# Antibody Fv variants against rice thioredoxin M5

The target was chloroplastic thioredoxin M5 from Oryza sativa subsp. japonica, a member of a family of small proteins that reduce disulfide bonds.

Target sequence: CSNVVDEVVVADEKNWDSMVLGSEAPVLVEFWAPWCGPCRMIAPVIDELAKEYVGKIKCCKVNTDDSPNIATNYGIRSIPTVLMFKNGEKKESVIGAVPKTTLATIIDKYVSS

Starting Fv: VH: QVQLQESGPGLVKPSETLSLTCTVSGFSYKKYSDHWVRQAPGKGLEWLGVIMSSGFTMYNTPFTSRLTISVDTSKNQFSLKLSSVTAADTAVYYCARGDDVLMEHWGQGTLVTVSS VL: EIVLTQSPDFQSVTPKEKVTITCRASQSVFDDLHWYQQKPDQSPKLLIKHATELQSGIPSRFSGSGSGTDFTLTINSLEAEDAATYYCQQDFFSPFTFGQGTKLEIK

In silico complex, binder last:
């Protein structure tokens, strides 16, 4: 219904608990910043995945300039970093600007269960 | 104009903690980065790490266990602490600030010697 | 870690000549490559940002070109004051790294 979104949504310190930890669907979370070159390269990849997996996962992004405490809590030491959450738990961590197929393989692990 | 000045002890004993402060004056950016860079005598530049205005930090790999960069925004200062120093840490230490992750403005540098 | 390799390590040059210094990255850094000048006993000074953009206050005889892995700094008419060591630096991915430096001396 209203939680079926084909776009990457912003997660921040205000909505993290409800948006990511409380999500019914698996959540793919990108940690990024405007100054991060590789982050700019994978942004369209994450956008594509949000559209392709609409109704199956939620895609979020966390701007580490705006929400540094979330990055600290999950030990994010470099960006981009992509985390996969399911049932409020971190399941996967991918560091760097990886190919779309790498992310899709990770997503596929969690959408069928 | 933006000016940076390093301060701290020029001599540190082995195994102790190197501690430096950079005082920034003049124009400030909304989104900026505060860096530490060092240069061993006769050698090239080595980036140590950065603290973003948001508080996010990144450290060069060999320093992740020994290096802390922190900020005191009320004094417009940022600091370096490097623990467990050896003679290999003898260098001129520079602080730098810039827009986003650029190192646009640099301090004059301060020599820190690690000697027993 | 992204390694930046500069060439040459050293060059002795005559005033008014055109000088080129190259920087090769071990992987693409796109245009996140910057050039610094360091005169003896001085701190580094930013010359060129984002591969091609001249920093405010830097003489127009300095220019930068390239993208991806191959970058060039050019000094079109060398002046005596340009004797210095030049470094390229990338901030595409942490850790940020510098090239090993290119020292220019005046004949």
């Amino acid at each position: 219904c209203s939680n079926v979104v084909d776009e990457v949504v912003v997660a921040d310190e205000k909505n993290w608990d409800s948006m990511v930890l409380g999500s019914e669907a698996p959540v793919l979370v990108e940690f990024w910043a405007p100054w991060c070159g590789p982050c700019r390269m994978i942004a369209p990849v994450i956008d594509e995945l949000a559209k392709e997996y609409v109704g199956k996962i939620k895609c979020c992004k966390v701007n580490t300039d705006d929400s540094p405490n979330i990055a600290t809590n999950y030990g994010i030491r470099s960006i981009p970093t992509v985390l996969m959450f399911k049932n409020g738990e971190k399941k996967e961590s991918v560091i760097g600007a990886v190919p779309k197929t790498t992310l899709a393989t990770i997503i596929d692990k969690y959408v069928s269960s | 104009q933006v000016q940076l000045q390093e301060s701290g002890p020029g001599l540190v004993k082995p195994s102790e903690t190197l501690s430096l402060t950079c005082t920034v004056s003049g124009f400030s950016y909304k989104k900026y980065s505060d860096h530490w860079v060092r240069q061993a005598p006769g050698k090239g530049l080595e980036w140590l790490g950065v603290i973003m205005s948001s508080g996010f930090t990144m450290y060069n790999t060999p320093f992740t266990s020994r290096l802390t960069i922190s900020v005191d925004t009320s004094k417009n200062q940022f600091s370096l602490k490097l623990s467990s120093v050896t003679a290999a840490d003898t260098a001129v230490y520079y602080c730098a600030r810039g827009d986003d992750v650029l190192m646009e403005h640099w301090g004059q540098g301060t020599l820190v010697t690690v000697s027993s | 870690e992204i390694v930046l390799t500069q060439s040459p390590d050293f060059q002795s040059v005559t005033p008014k000549e055109k000088v080129t210094i190259t920087c090769r990255a071990s992987q693409s850094v796109f245009d996140d490559l910057h050039w610094y000048q360091q005169k003896p006993d001085q701190s580094p000074k930013l010359l060129i940002k984002h591969a091609t953009e001249l920093q405010s206050g830097i003489p127009s005889r300095f220019s930068g070109s390239g993208s991806g892995t191959d970058f060039t700094l050019t000094i079109n008419s060398l002046e005596a004051e340009d004797a210095a060591t030049y470094y390229c630096q990338q901030d595409f991915f942490s850790p940020f790294t510098f090239g090993q430096g290119t020292k220019l001396e005046i004949k």

The site centred on the target's loop residue W35. On one side lay the helical residues G37, P38, R40 and M41. On the other lay T64, D65, I76, R77 and I79 in loops, with P68 and A71 in a helix. Numbering is sequential along each chain and follows no antibody scheme. Binder residues carry VH or VL, and residues without a prefix belong to the target.

In the starting design, VH M52, VH F56, VH M58, VH D100 and VH V101 surrounded W35, while VH S54 rested against D65. VL F30, VL F92 and VL F93 covered the helix from G37 to M41, and VL D32 formed a salt bridge with R40.

All structures and binding effects here were inferred by computation, not observed in experiments. Each round was built on, and compared with, the current lead, meaning the best design up to that point.

## Round 1: VL D91S

VL D91S was predicted to weaken affinity for the target. This CDR-L3 aspartate had no stable target contact, and the variant could not be placed reliably, so contacts did not explain the loss. The mutation was dropped.

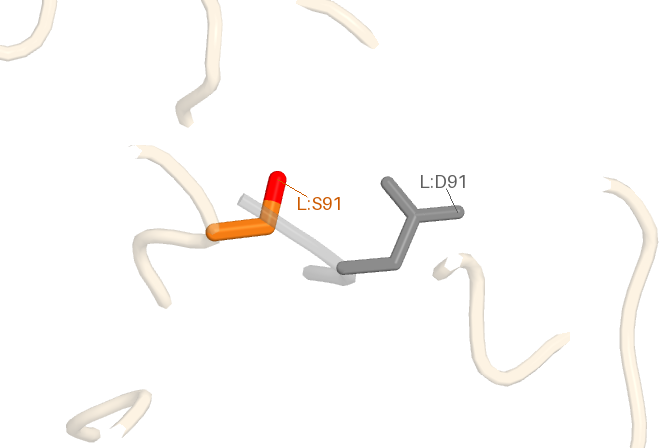
VL D91S has no target residue near enough to draw; close-ups show the old side chain in gray, the new one in orange and target residues in blue. The close-ups each come from a single predicted structure, whose polar contacts are dashed; the text counts only contacts that most of the models share.

## Round 2: VH D100H

With VH D100H, predicted binding went down. The CDR-H3 aspartate had lain against W35, and the histidine variant gave no dependable pose. A bulkier ring or the lost charge may have disturbed the loop, and the aspartate stayed.

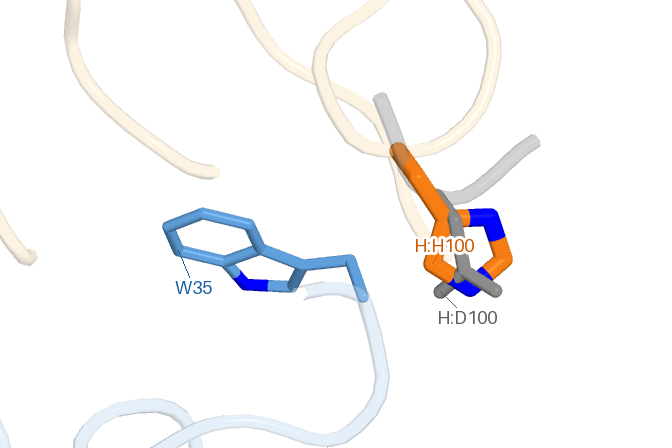
VH D100H is shown with target W35.

## Round 3: VH V101Y

Much weaker binding was computed for VH V101Y. The CDR-H3 valine had offered W35 a compact hydrophobic surface, whereas the variant's placement was uncertain. Tyrosine was plausibly too large for that space and was not kept.

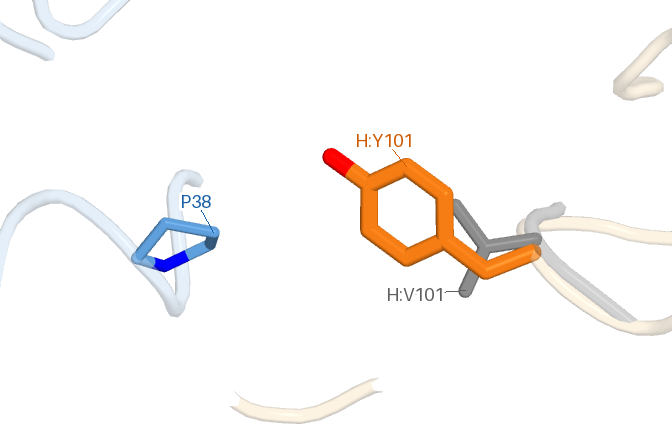
VH V101Y is shown with target P38, the old binder overlaid on the new pose.

## Round 4: VH S54Y

VH S54Y sharply weakened predicted affinity. The small CDR-H2 serine had sat against D65, and no reliable complex emerged with tyrosine. A large aromatic ring probably fitted poorly so close to the target's loop. The current lead was unchanged.

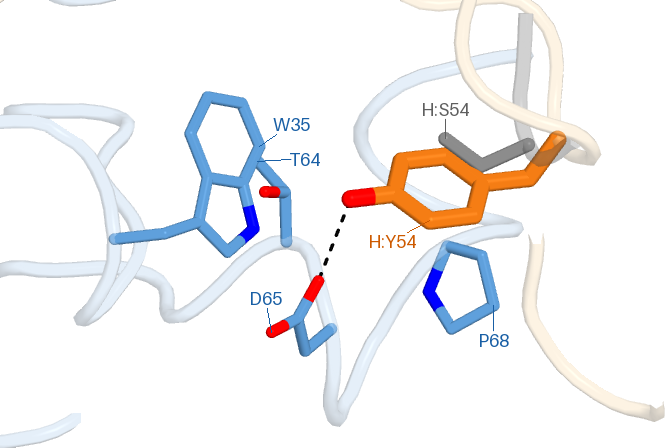
VH S54Y is shown with target W35, T64, D65 and P68, the old binder overlaid on the new pose.

## Round 5: VH K31F

Modelled binding fell with VH K31F. The CDR-H1 lysine had only grazed D65, and the variant's contacts could not be established. A hydrophobic ring may have suited this acidic edge less well than a polar side chain, and it was set aside.

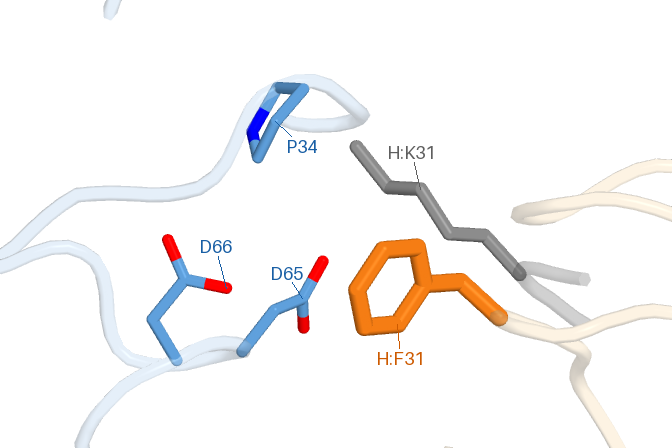
VH K31F is shown with target P34, D65 and D66.

## Round 6: VH M58Q + VL F92W

The computed result for VH M58Q + VL F92W was far weaker binding. VH M58 had touched W35, and VL F92 had covered G37 and P38, but the double mutant had no trustworthy pose. Added polarity beside the tryptophan or added bulk against the helix could have been responsible. Neither mutation was isolated or kept.

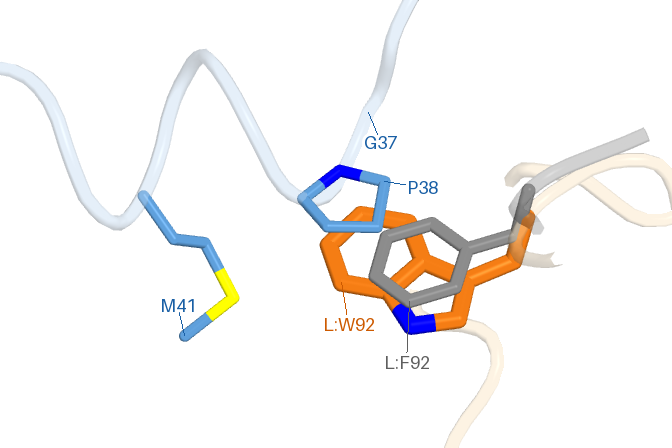
VL F92W is shown with target G37, P38 and M41.

## Round 7: VH F56G

VH F56G greatly reduced expected affinity. The CDR-H2 phenylalanine had spanned W35, T64 and A71, and without it the Fv found no clear placement. Glycine presumably removed a surface that joined several parts of the site, and may also have loosened the loop. The phenylalanine stayed.

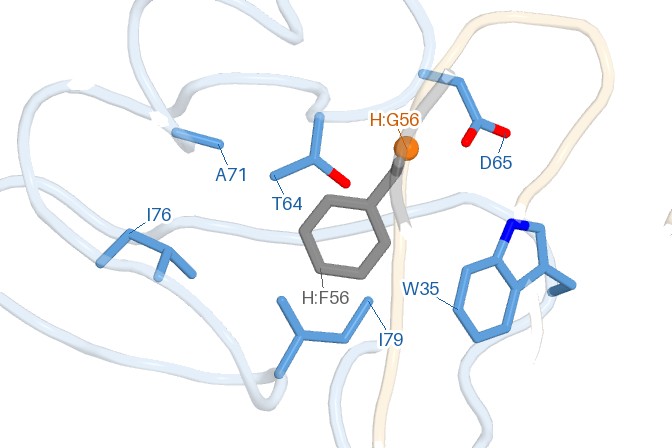
VH F56G is shown with target W35, T64, D65, A71, I76 and I79.

## Round 8: VH F56N + VL F92I

With VH F56N + VL F92I, predicted binding dropped steeply. The pair removed one aromatic ring from W35, T64 and A71 and another from G37 and P38, leaving the binding mode unresolved. This round alone could not divide the loss between them, and both were discarded.

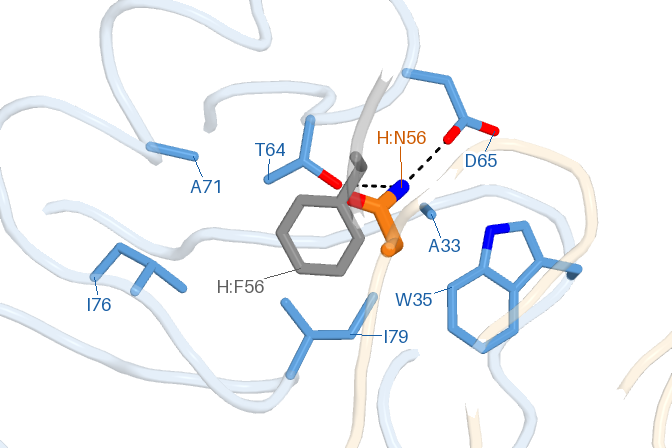
VH F56N is shown with target A33, W35, T64, D65, A71, I76 and I79.

## Round 9: VH F56N

Far weaker binding was computed for VH F56N alone. No dependable pose replaced the ring's contacts with W35, T64 and A71, so this mutation was enough for a large loss without VL F92I. Together with the glycine result, this suggested a need for a large hydrophobic side chain here. The current lead stood.

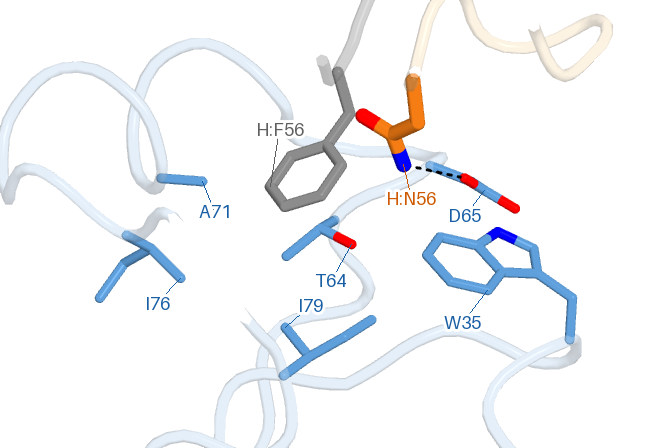
VH F56N is shown with target W35, T64, D65, A71, I76 and I79.

## Round 10: VH S54H + VL F93S

VH S54H + VL F93S probably weakened predicted affinity. VH H54 kept the contact with D65, added a hydrogen bond to it and reached P68. VL S93 still met P38 but lost the phenylalanine's contact with G96.

Elsewhere, VL F92 gained a backbone hydrogen bond with G37, while VH F56 lost contact with T64 and VH D100 with W35. The new hydrogen bonds apparently did not repay the lost packing, and the pair was not carried forward.

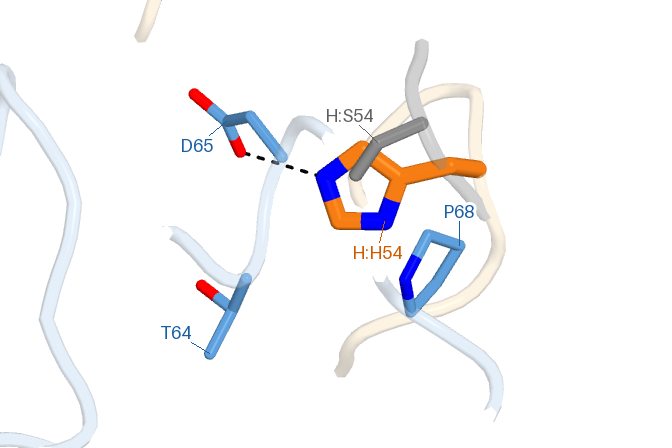
VH S54H is shown with target T64, D65 and P68.

## Round 11: VH M52Q

Modelled binding went down sharply with VH M52Q. The CDR-H2 methionine had leaned on W35, and the variant could not be positioned with confidence. Glutamine has a similar length, but its neutral, polar amide was probably a poorer partner for the indole ring. It was dropped.

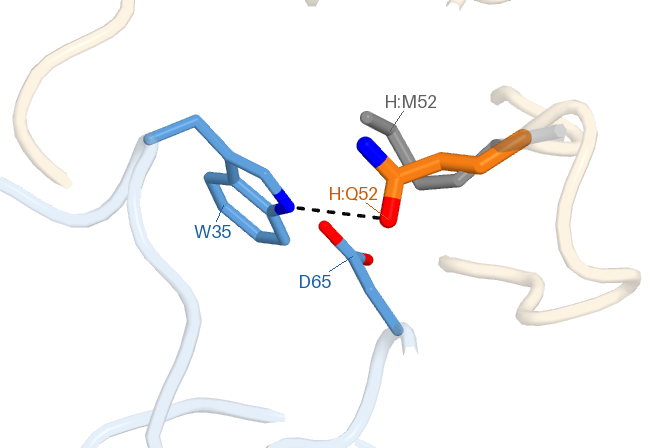
VH M52Q is shown with target W35 and D65.

## Round 12: VH M52R

Tighter binding was computed for VH M52R. Arginine preserved the packing against W35 and added a salt bridge with D65. Its long side chain seemed to stand in for methionine while delivering a positive charge, which glutamine lacked, to the nearby carboxylate. This variant became the current lead.

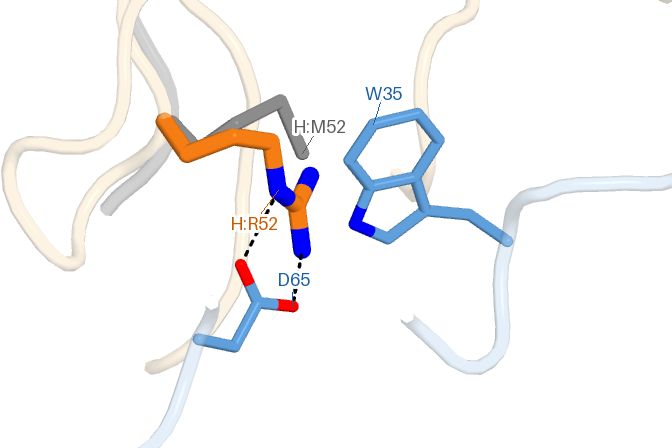
VH M52R is shown with target W35 and D65.

## Round 13: VH R52V + VH M58W

VH R52V + VH M58W severely weakened predicted affinity. Both replaced residues had contacted W35, and the variant had no reliable pose. Valine could not make the salt bridge with D65, and tryptophan may have crowded the site, but their effects were not separated. Neither was kept.

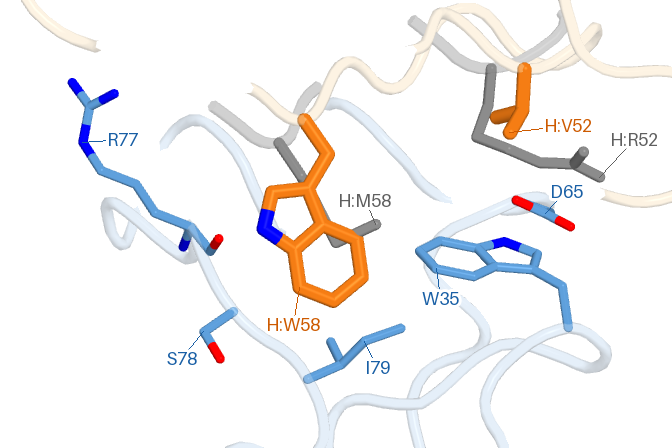
VH R52V + VH M58W is shown with target W35, D65, R77, S78 and I79.

## Round 14: VL F30H

With VL F30H, expected binding stayed about level. Histidine in CDR-L1 lay against M41 as phenylalanine had. VH F56 lost contact with I79, VL F92 with M41 and VL F93 with P38, at no evident cost. The position appeared to tolerate a more polar ring, but the current lead retained phenylalanine.

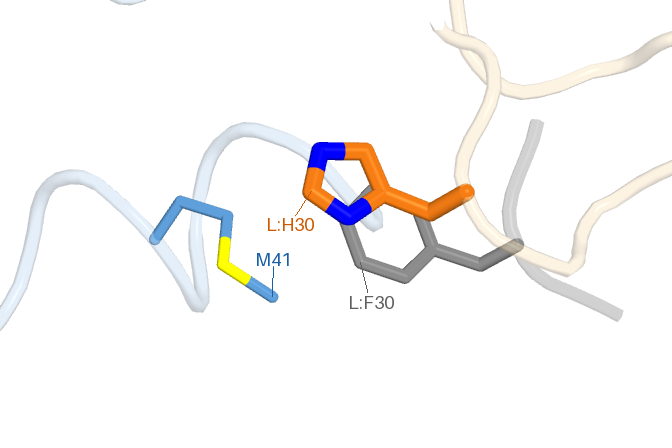
VL F30H is shown with target M41.

## Round 15: VH V101Y

Much weaker binding was computed for VH V101Y on the lead carrying VH R52. The valine's contact with W35 again gave way to an uncertain placement. The added salt bridge did not rescue the tyrosine, which supported the idea of a size limit, and valine stayed.

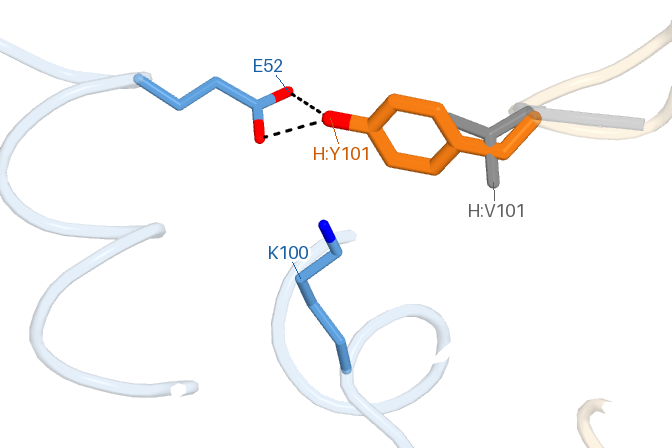
VH V101Y is shown with target E52 and K100, the old binder overlaid on the new pose.

## Round 16: VL F93D + VL F96Y

VL F93D + VL F96Y improved predicted affinity. In CDR-L3, VL D93 kept the contact with P38, and VL Y96 brushed W35, where phenylalanine had made no steady contact. The backbone of VL F92 also gained a hydrogen bond to that of G37.

The same bond had appeared in the variant carrying VL S93, so a smaller residue there may have let the loop settle against the helix. This round could not credit either mutation alone, and both entered the current lead.

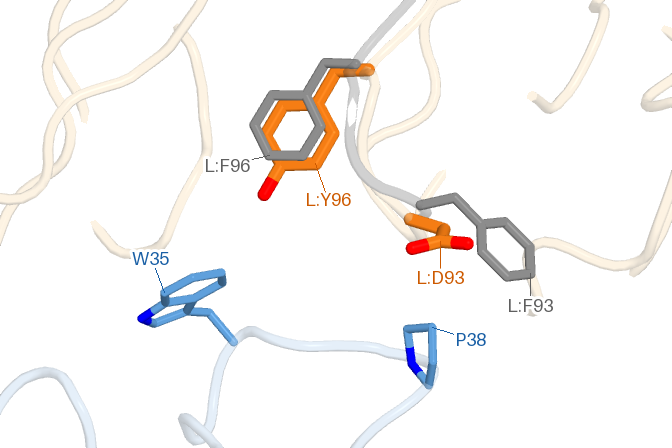
VL F93D + VL F96Y is shown with target W35 and P38.

## Round 17: VH K31N

Modelled binding rose slightly with VH K31N. In the current lead the lysine had only skimmed D66, and asparagine made similarly faint contact with D65. These contacts did not explain the small gain, although asparagine, unlike phenylalanine, kept the position polar. The mutation was carried forward.

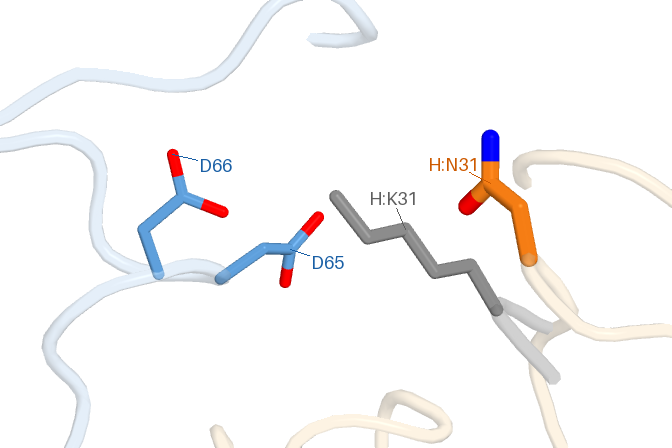
VH K31N is shown with target D65 and D66.

## Round 18: VL D93F

Weaker binding was computed for VL D93F. The restored phenylalanine still touched P38, but the backbone hydrogen bond between VL F92 and G37 disappeared, as did the salt bridge between VL D32 and R40. VH M58 and VH T64 gained contacts with R77, including a hydrogen bond from the threonine, which apparently did not compensate.

Because VL Y96 remained, this reversal showed that aspartate was itself favored over phenylalanine in this background. VL D93 was retained.

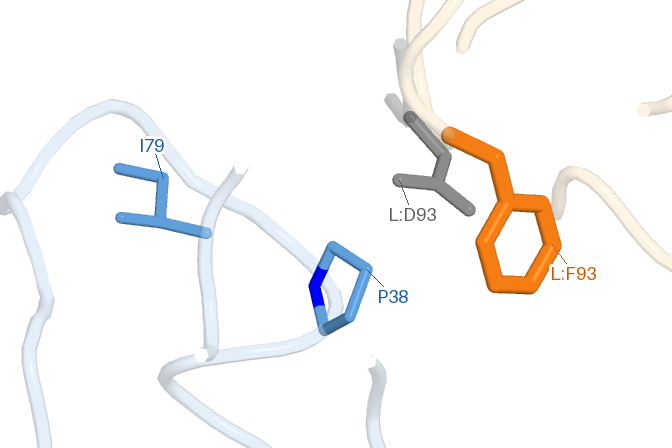
VL D93F is shown with target P38 and I79.

## Round 19: VL F30G + VL D91S

VL F30G + VL D91S left predicted affinity about as it was. VL F30 had only a marginal contact with M41 by then, and glycine had no steady one. VL S91 lightly touched W35, which the aspartate had not, and VH F56 lost contact with I79.

The earlier penalty for VL D91S was not apparent, whether because of the changed lead or the accompanying glycine. The pair was not adopted.

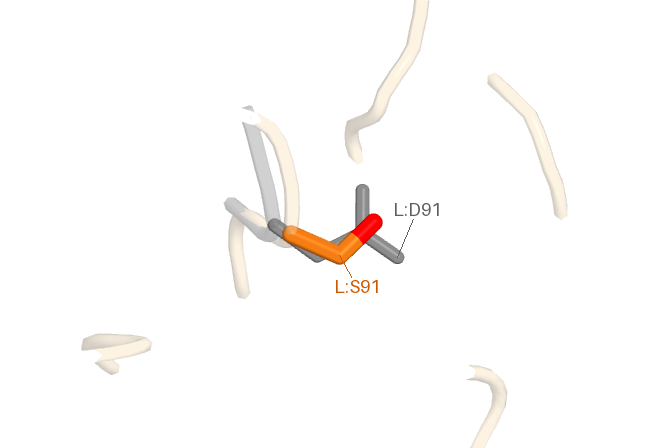
VL D91S is shown with no target residue near enough to draw.

## Final design and the target's preferences

The best design overall was the lead from round 17, carrying VH K31N + VH M52R + VL F93D + VL F96Y. It was predicted to bind far better than the start, with a confidently modelled interface.

Final Fv: VH: QVQLQESGPGLVKPSETLSLTCTVSGFSYKNYSDHWVRQAPGKGLEWLGVIRSSGFTMYNTPFTSRLTISVDTSKNQFSLKLSSVTAADTAVYYCARGDDVLMEHWGQGTLVTVSS VL: EIVLTQSPDFQSVTPKEKVTITCRASQSVFDDLHWYQQKPDQSPKLLIKHATELQSGIPSRFSGSGSGTDFTLTINSLEAEDAATYYCQQDFDSPYTFGQGTKLEIK

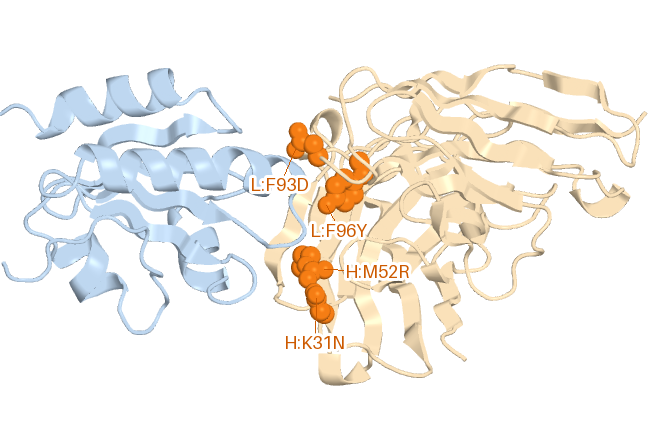
The final complex is shown with the target in pale blue, the binder in pale orange and the side chains changed from the start as orange spheres.

The predictions favored a close fit around W35, built from a large aromatic at VH F56, a compact hydrophobic residue at VH V101 and a long, positive side chain at VH R52 that also paired with D65. VH F56 extended across T64, A71, I76 and I79, and the small VH S54 hydrogen-bonded to D65. VH M58 also lined W35, although it was never varied alone.

Along the helix, the favored arrangement had VL F92 over G37, P38 and M41, with a backbone hydrogen bond to G37. Aspartate was preferred to phenylalanine at VL 93, and the acidic VL D32 paired with R40. VL 30 was tolerant, VH 31 slightly favored asparagine over lysine, and the separate value of VL Y96 remained unknown.

The predictions argued most strongly against tyrosine at VH 54 or VH 101, glycine or asparagine at VH 56, and glutamine at VH 52. They also disfavored histidine at VH 100 and phenylalanine at VH 31.